The target was an N-acetyltransferase from Micrococcales. Its binding site lay mostly on beta strands, where aromatic and aliphatic side chains sat alongside charged ones.

Target sequence: MSHHNSQQAQGSEAKVAHQGLRLDHDEDRGRYGLWHGATYIGFLGYSVEGEVATLQHTIINEEYGRHGYARALVTLVLEDMRARNLKIIPECSYVQDYLRRYPEYNDLLV

Starting binder, an 87-residue minibinder: KKKRSKSQEEAEENFFILQIKLMLKREFFKLRAQGMSEEEIYNIFRPKFRKTYAEWMAVDEVPDELVDENMPELWEMIEEEKARLAQ

Modelled complex:
């Protein structure tokens, strides 16, 4: 009964493990903001030309580093980019590192 | 289109300002190691603060007052880091 959940939880962290995260998308400014409750955790900045989004900045407040928030932010952004049929150019080093860890998003690469 | 609340805009701006200062603090020690004086670094940091703020906030203009209000706090952060590294 519990074997399924135990095995899935044992070997990996979920890409978005936090509860209460809200991704705020300011399309006019080319920015996704990550909130946890009333706390602004960080942002991802991008620019768009045609069907291609260049991911330029990934910044998380240092107080929340090593808590998986950067991973959650990039995960949520890449899923939104996929839903919007956008391809990506990862200029930001964090996103480049993320894609090495999670190659299932390589189909979004230009 | 949903409007951001005033408190959300303030939280975002405070976050951006802090992150720019932390980035410049780290850069300060690299530039000092390269032999630049603090005066030279200050003169580099003012336009760099302005440019980074404009880019991250996605605004065309940044008032001199905003930049100059934040430079003393940045220097306090730098002095605190110097003290920490000396321990």

The binder's first helix lay across target Trp35, Tyr40, Phe43 and Ile59, while Trp56 reached the site from its second helix. Every structure and binding effect below was computed rather than measured. Each step edited the working design, the best so far, and was judged against it.

The first step was Ala11Glu, in the first helix, where alanine rested against target Trp35. Put simply, the binder was predicted to stick about as before, and the edit was not kept. Glutamate also lay against Trp35, apparently offering no advantage.

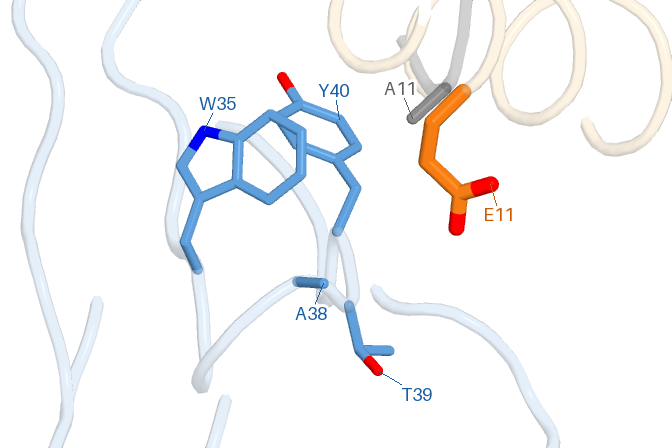
Ala11Glu beside target Trp35 and Tyr40, with the old side chain gray, the new one orange and target residues blue. Throughout, dashed lines are the polar contacts of just the one model drawn; the description keeps to bonds found in a majority of the models.

Arg4Leu replaced a loop arginine that formed salt bridges with target Asp24 and Asp26 but sat near the like charge of target Arg29. If leucine was introduced, binding was expected to stay about the same, so arginine remained. Leucine met target Trp35 instead, which perhaps offset the lost bridges.

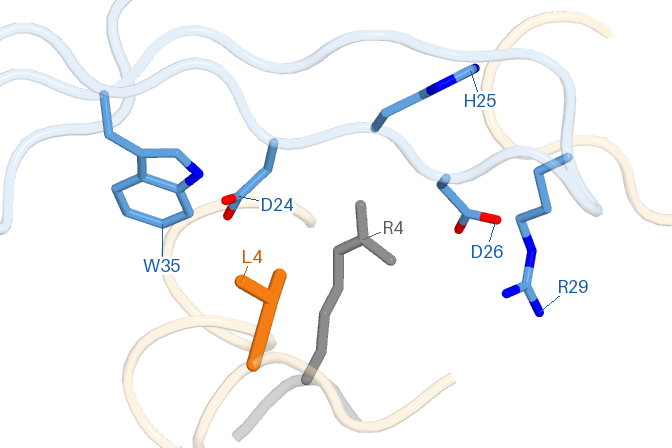
Arg4Leu with target Asp24, Asp26, Arg29 and Trp35.

Glu12Leu removed a first-helix glutamate that paired with target Arg31, touched target Trp35 and Tyr40, and lay near the target's acidic Asp24. Predicted binding, given this edit, dropped, and it was discarded. The variant could not be placed reliably on the target, so no contacts were available to explain the loss.

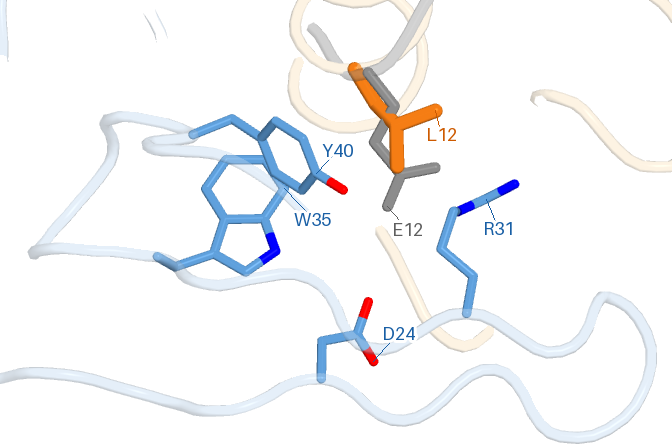
Glu12Leu with target Asp24, Arg31, Trp35 and Tyr40.

Glu55Gln neutralized a second-helix residue that only grazed target His57. Our calculations indicated that the edit was roughly neutral toward complex formation, and it was left out. Glutamine grazed His57 too, suggesting that charge mattered little at this fringe.

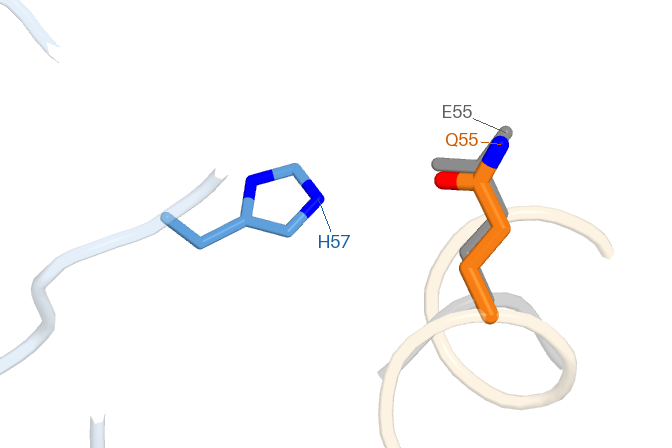
Glu55Gln beside target His57.

Phe15Arg changed a first-helix ring that covered target Tyr40 through Phe43 and Ile59 through Asn61. Seemingly, the variant's modelled affinity was lower than the working design's, so phenylalanine stayed. No dependable bound arrangement emerged, possibly because a charge is costly to bury on such a nonpolar patch.

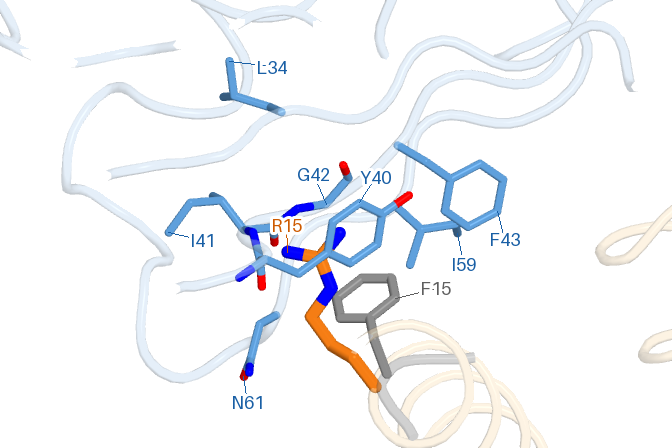
Phe15Arg laid onto the earlier design's pose, with target Tyr40, Phe43, Ile59 and Asn61.

Lys1Arg altered the binder's first residue, which formed a salt bridge with target Asp28. In short, the predicted hold was much the same, and lysine was retained. Arginine found no lasting partner, so the terminal bridge probably contributed little.

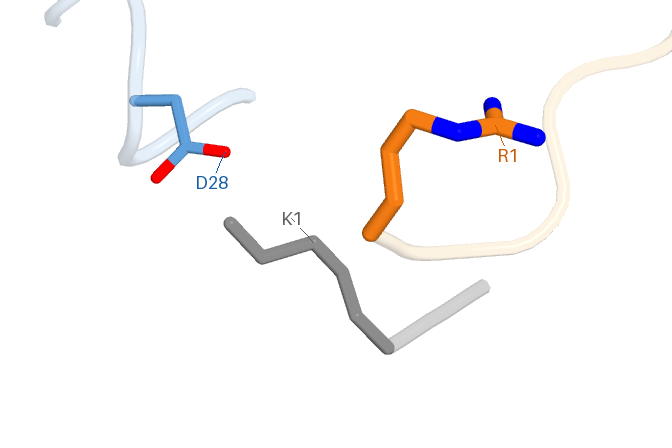
Lys1Arg with target Asp28.

Phe16Ile exchanged a first-helix ring that leaned on target Arg31 and Phe43. Once isoleucine was introduced, computed binding improved greatly, and this variant became the working design. Isoleucine kept only Phe43, while binder Ala11 and Glu12 eased off target Trp35 and binder Lys1 lost its bridge. Those losses did not explain the gain, though the smaller side chain may have relieved crowding.

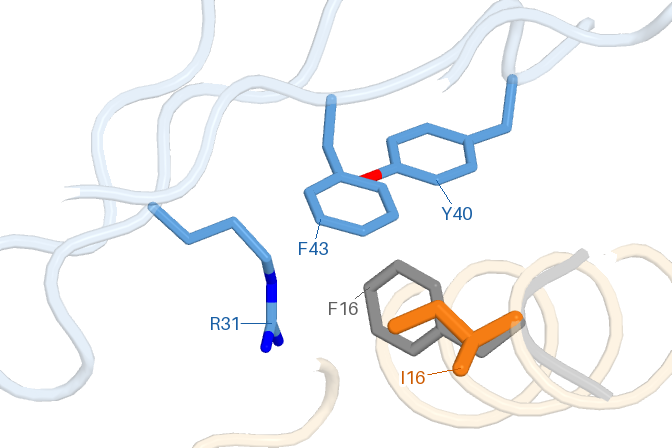
Phe16Ile with target Arg31, Tyr40 and Phe43.

Arg4Glu+Phe15Ile reversed the charge facing target Asp24 and Asp26 and replaced the ring spanning target Tyr40, Phe43 and Ile59. Predicted binding, given both edits, dropped steeply, and neither was kept. The complex had no trustworthy geometry. Repulsion between glutamate and the aspartates was a plausible cause, but the two edits' effects could not be separated.

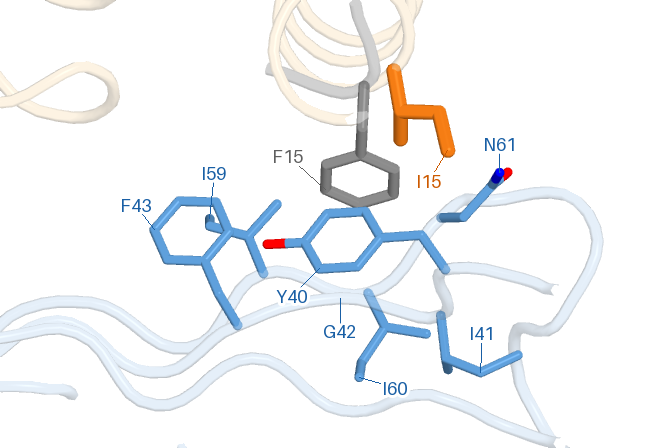
Phe15Ile with target Tyr40, Phe43, Ile59 and Asn61.

Ala11Ile+Met23Arg changed two first-helix residues: the alanine now only brushed target Trp35 and Tyr40, and the methionine had no consistent contact. Our calculations indicated that the pair favored complex formation, and both joined the working design. Ile11 settled against both rings, while Arg23 just reached target Ile59. Better coverage of the aromatic surface may have helped, although neither edit was tested alone.

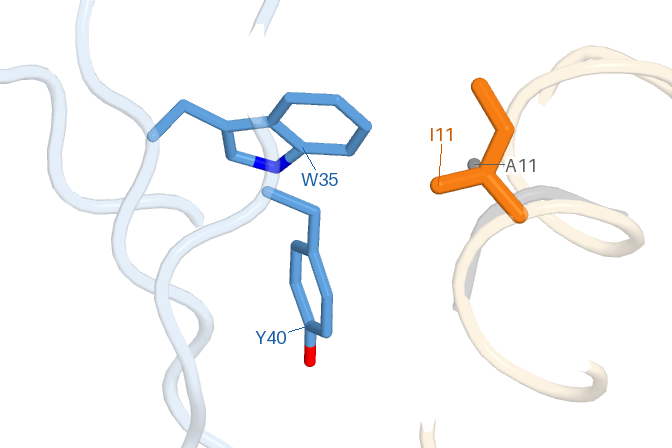
Ala11Ile beside target Trp35 and Tyr40.

Ala58Leu enlarged a loop residue lying against target Arg29. The variant's predicted affinity appeared far lower than the working design's, and it was rejected. Leucine still touched Arg29, so the contacts gave no explanation, but there may have been too little room for it.

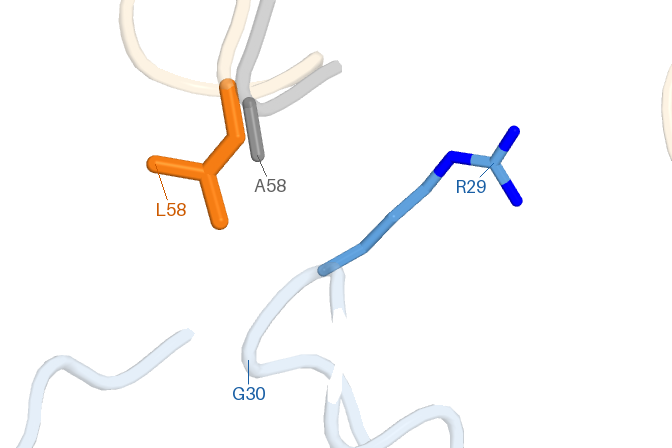
Ala58Leu beside target Arg29 and Gly30.

Glu12Ile replaced the glutamate that still bridged to target Arg31, touched target Tyr40 and sat near target Asp24. Put simply, the binder was predicted to stick more tightly, and the edit was carried forward. Isoleucine lay on target Trp35 and Tyr40, while binder Ile11 gave up Tyr40. Nonpolar character alone could not explain this, since leucine had fared worse here. Isoleucine's branching near the backbone may have fitted better, or the intervening edits may have changed its surroundings.

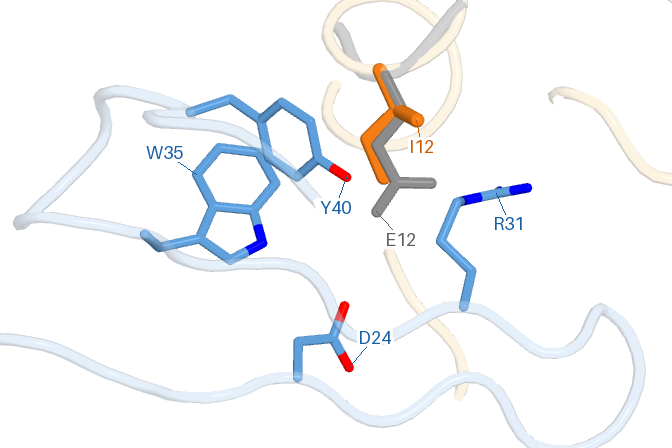
Glu12Ile with target Asp24, Arg31, Trp35 and Tyr40.

Arg26Tyr replaced a first-helix arginine paired with target Glu62. If tyrosine was introduced, binding was expected to change little, so the working design stood. Tyrosine made no persistent contact, suggesting that the bridge was worth little, as is common for charges exposed to water.

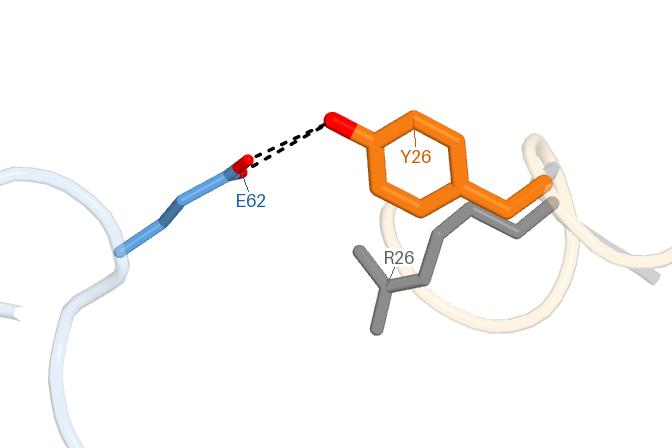
Arg26Tyr with target Glu62.

Arg4His+Trp56Ile altered the arginine bridging target Asp24 and Asp26, together with the tryptophan that lay on target Phe43, His57 and Ile59 and hydrogen-bonded to His57. Modelled binding, given this pair, fell sharply, and both edits were discarded. Histidine made only a hydrogen bond to Asp24. Isoleucine retained a backbone hydrogen bond to target Arg31 but lost Ile59 and the bond to His57. Because Arg4Leu had been tolerated earlier, losing tryptophan seemed the likelier cause, though no variant isolated it.

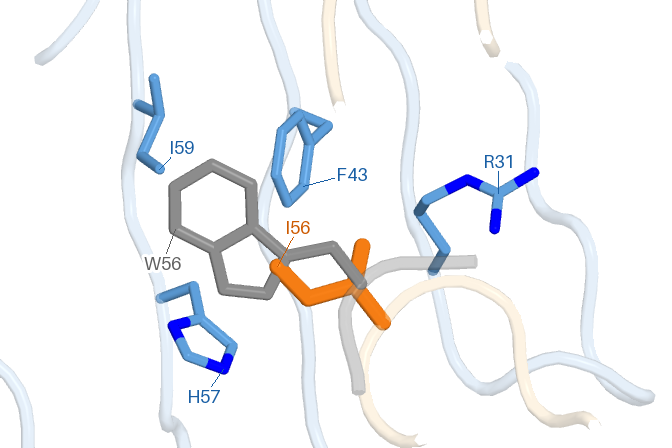
Trp56Ile with target Arg31, Phe43, His57 and Ile59.

Phe15Val shrank the side chain covering the target patch around Tyr40, Phe43 and Ile59. Our calculations indicated little effect on complex formation, and the edit was not adopted. Valine reached only target Tyr40 and Asn61, but binder Gln19 gained hydrogen bonds to Asn61 and the backbone of target Glu62, which may have compensated.

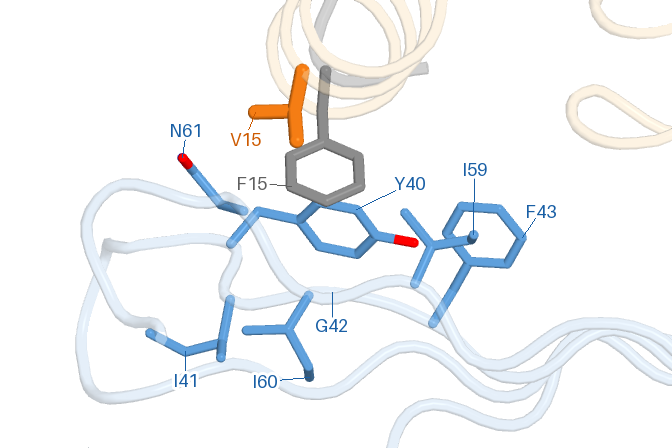
Phe15Val with target Tyr40, Phe43, Ile59 and Asn61.

Ile12Val trimmed one carbon from the residue resting on target Trp35 and Tyr40. Seemingly, its computed affinity about matched that of the working design, which kept isoleucine. Valine held Tyr40 but not Trp35, so a compact branched residue against Tyr40 was perhaps sufficient.

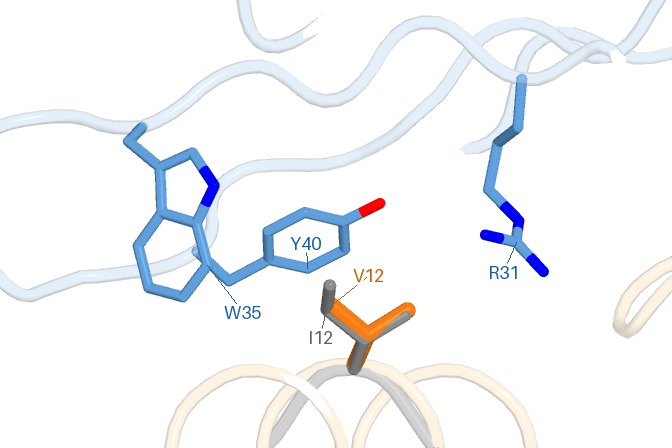
Ile12Val with target Arg31, Trp35 and Tyr40.

Ile12Phe put a ring in the same place, where isoleucine met target Trp35 and Tyr40. In plain terms, the binder was predicted to stick less tightly, and isoleucine stayed. Phenylalanine kept Tyr40 but traded Trp35 for target Arg31 and Phe43, and binder Gln8 also left Trp35. The added bulk may have shifted the helix unfavorably.

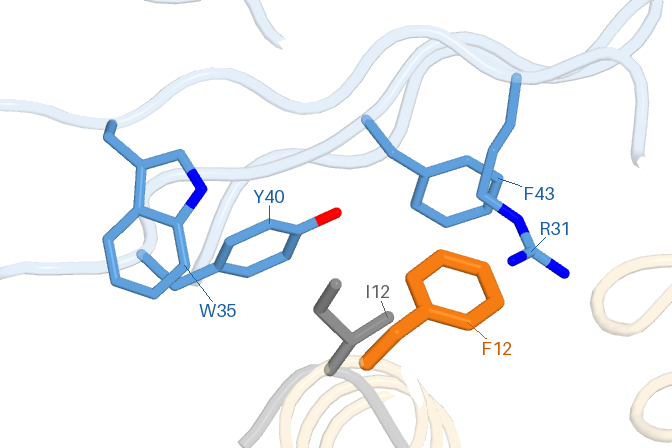
Ile12Phe with target Arg31, Trp35, Tyr40 and Phe43.

Phe15Ser+Gln19Met removed the ring over target Tyr40, Phe43 and Ile59 and changed the glutamine one helical turn away, which touched Ile59. If both edits were introduced, binding was expected to stay about level, and they were not kept. Serine touched only Tyr40, while methionine spread across target Tyr40, Gly42, Phe43, Ile59 and Asn61, apparently taking over much of the ring's role.

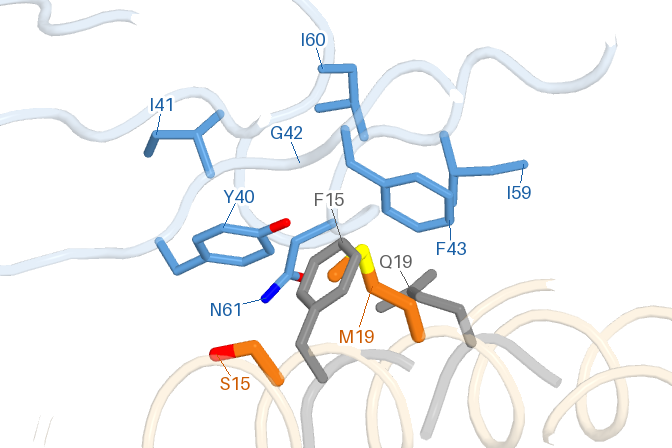
Phe15Ser+Gln19Met with target Tyr40, Gly42, Phe43, Ile59 and Asn61.

The best design overall carried Ala11Ile+Glu12Ile+Phe16Ile+Met23Arg. Its interface was modelled with confidence, and its predicted binding was far better than the starting binder's.

Final sequence: KKKRSKSQEEIIENFIILQIKLRLKREFFKLRAQGMSEEEIYNIFRPKFRKTYAEWMAVDEVPDELVDENMPELWEMIEEEKARLAQ

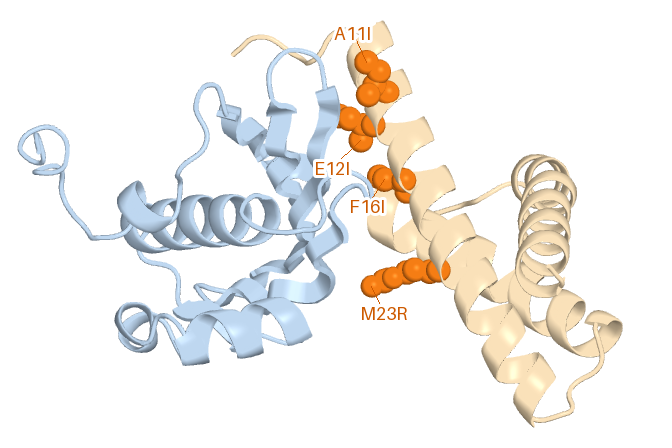
The final complex, with the target pale blue, the binder pale orange and side chains that differ from the start as orange spheres.

Against this target, the predictions favored compact, branched nonpolar side chains along the binder's first helix: isoleucine at 16 against target Phe43, and isoleucine or valine at 12 against target Tyr40. Isoleucine at 11, against target Trp35, was favored together with arginine at 23. Binder Phe15 covered the broadest patch, although smaller residues were tolerated when position 19 made more contact. Binder Trp56 seemed worth keeping against target Phe43, His57 and Ile59, as did the small alanine at 58.

The salt bridges from binder positions 1, 4 and 26 each appeared dispensable. The predictions argued against arginine at 15, phenylalanine at 12 or 16, and leucine at 58 or, in the starting design, at 12. They also strongly disfavored Arg4Glu+Phe15Ile and Arg4His+Trp56Ile, each judged only as a pair.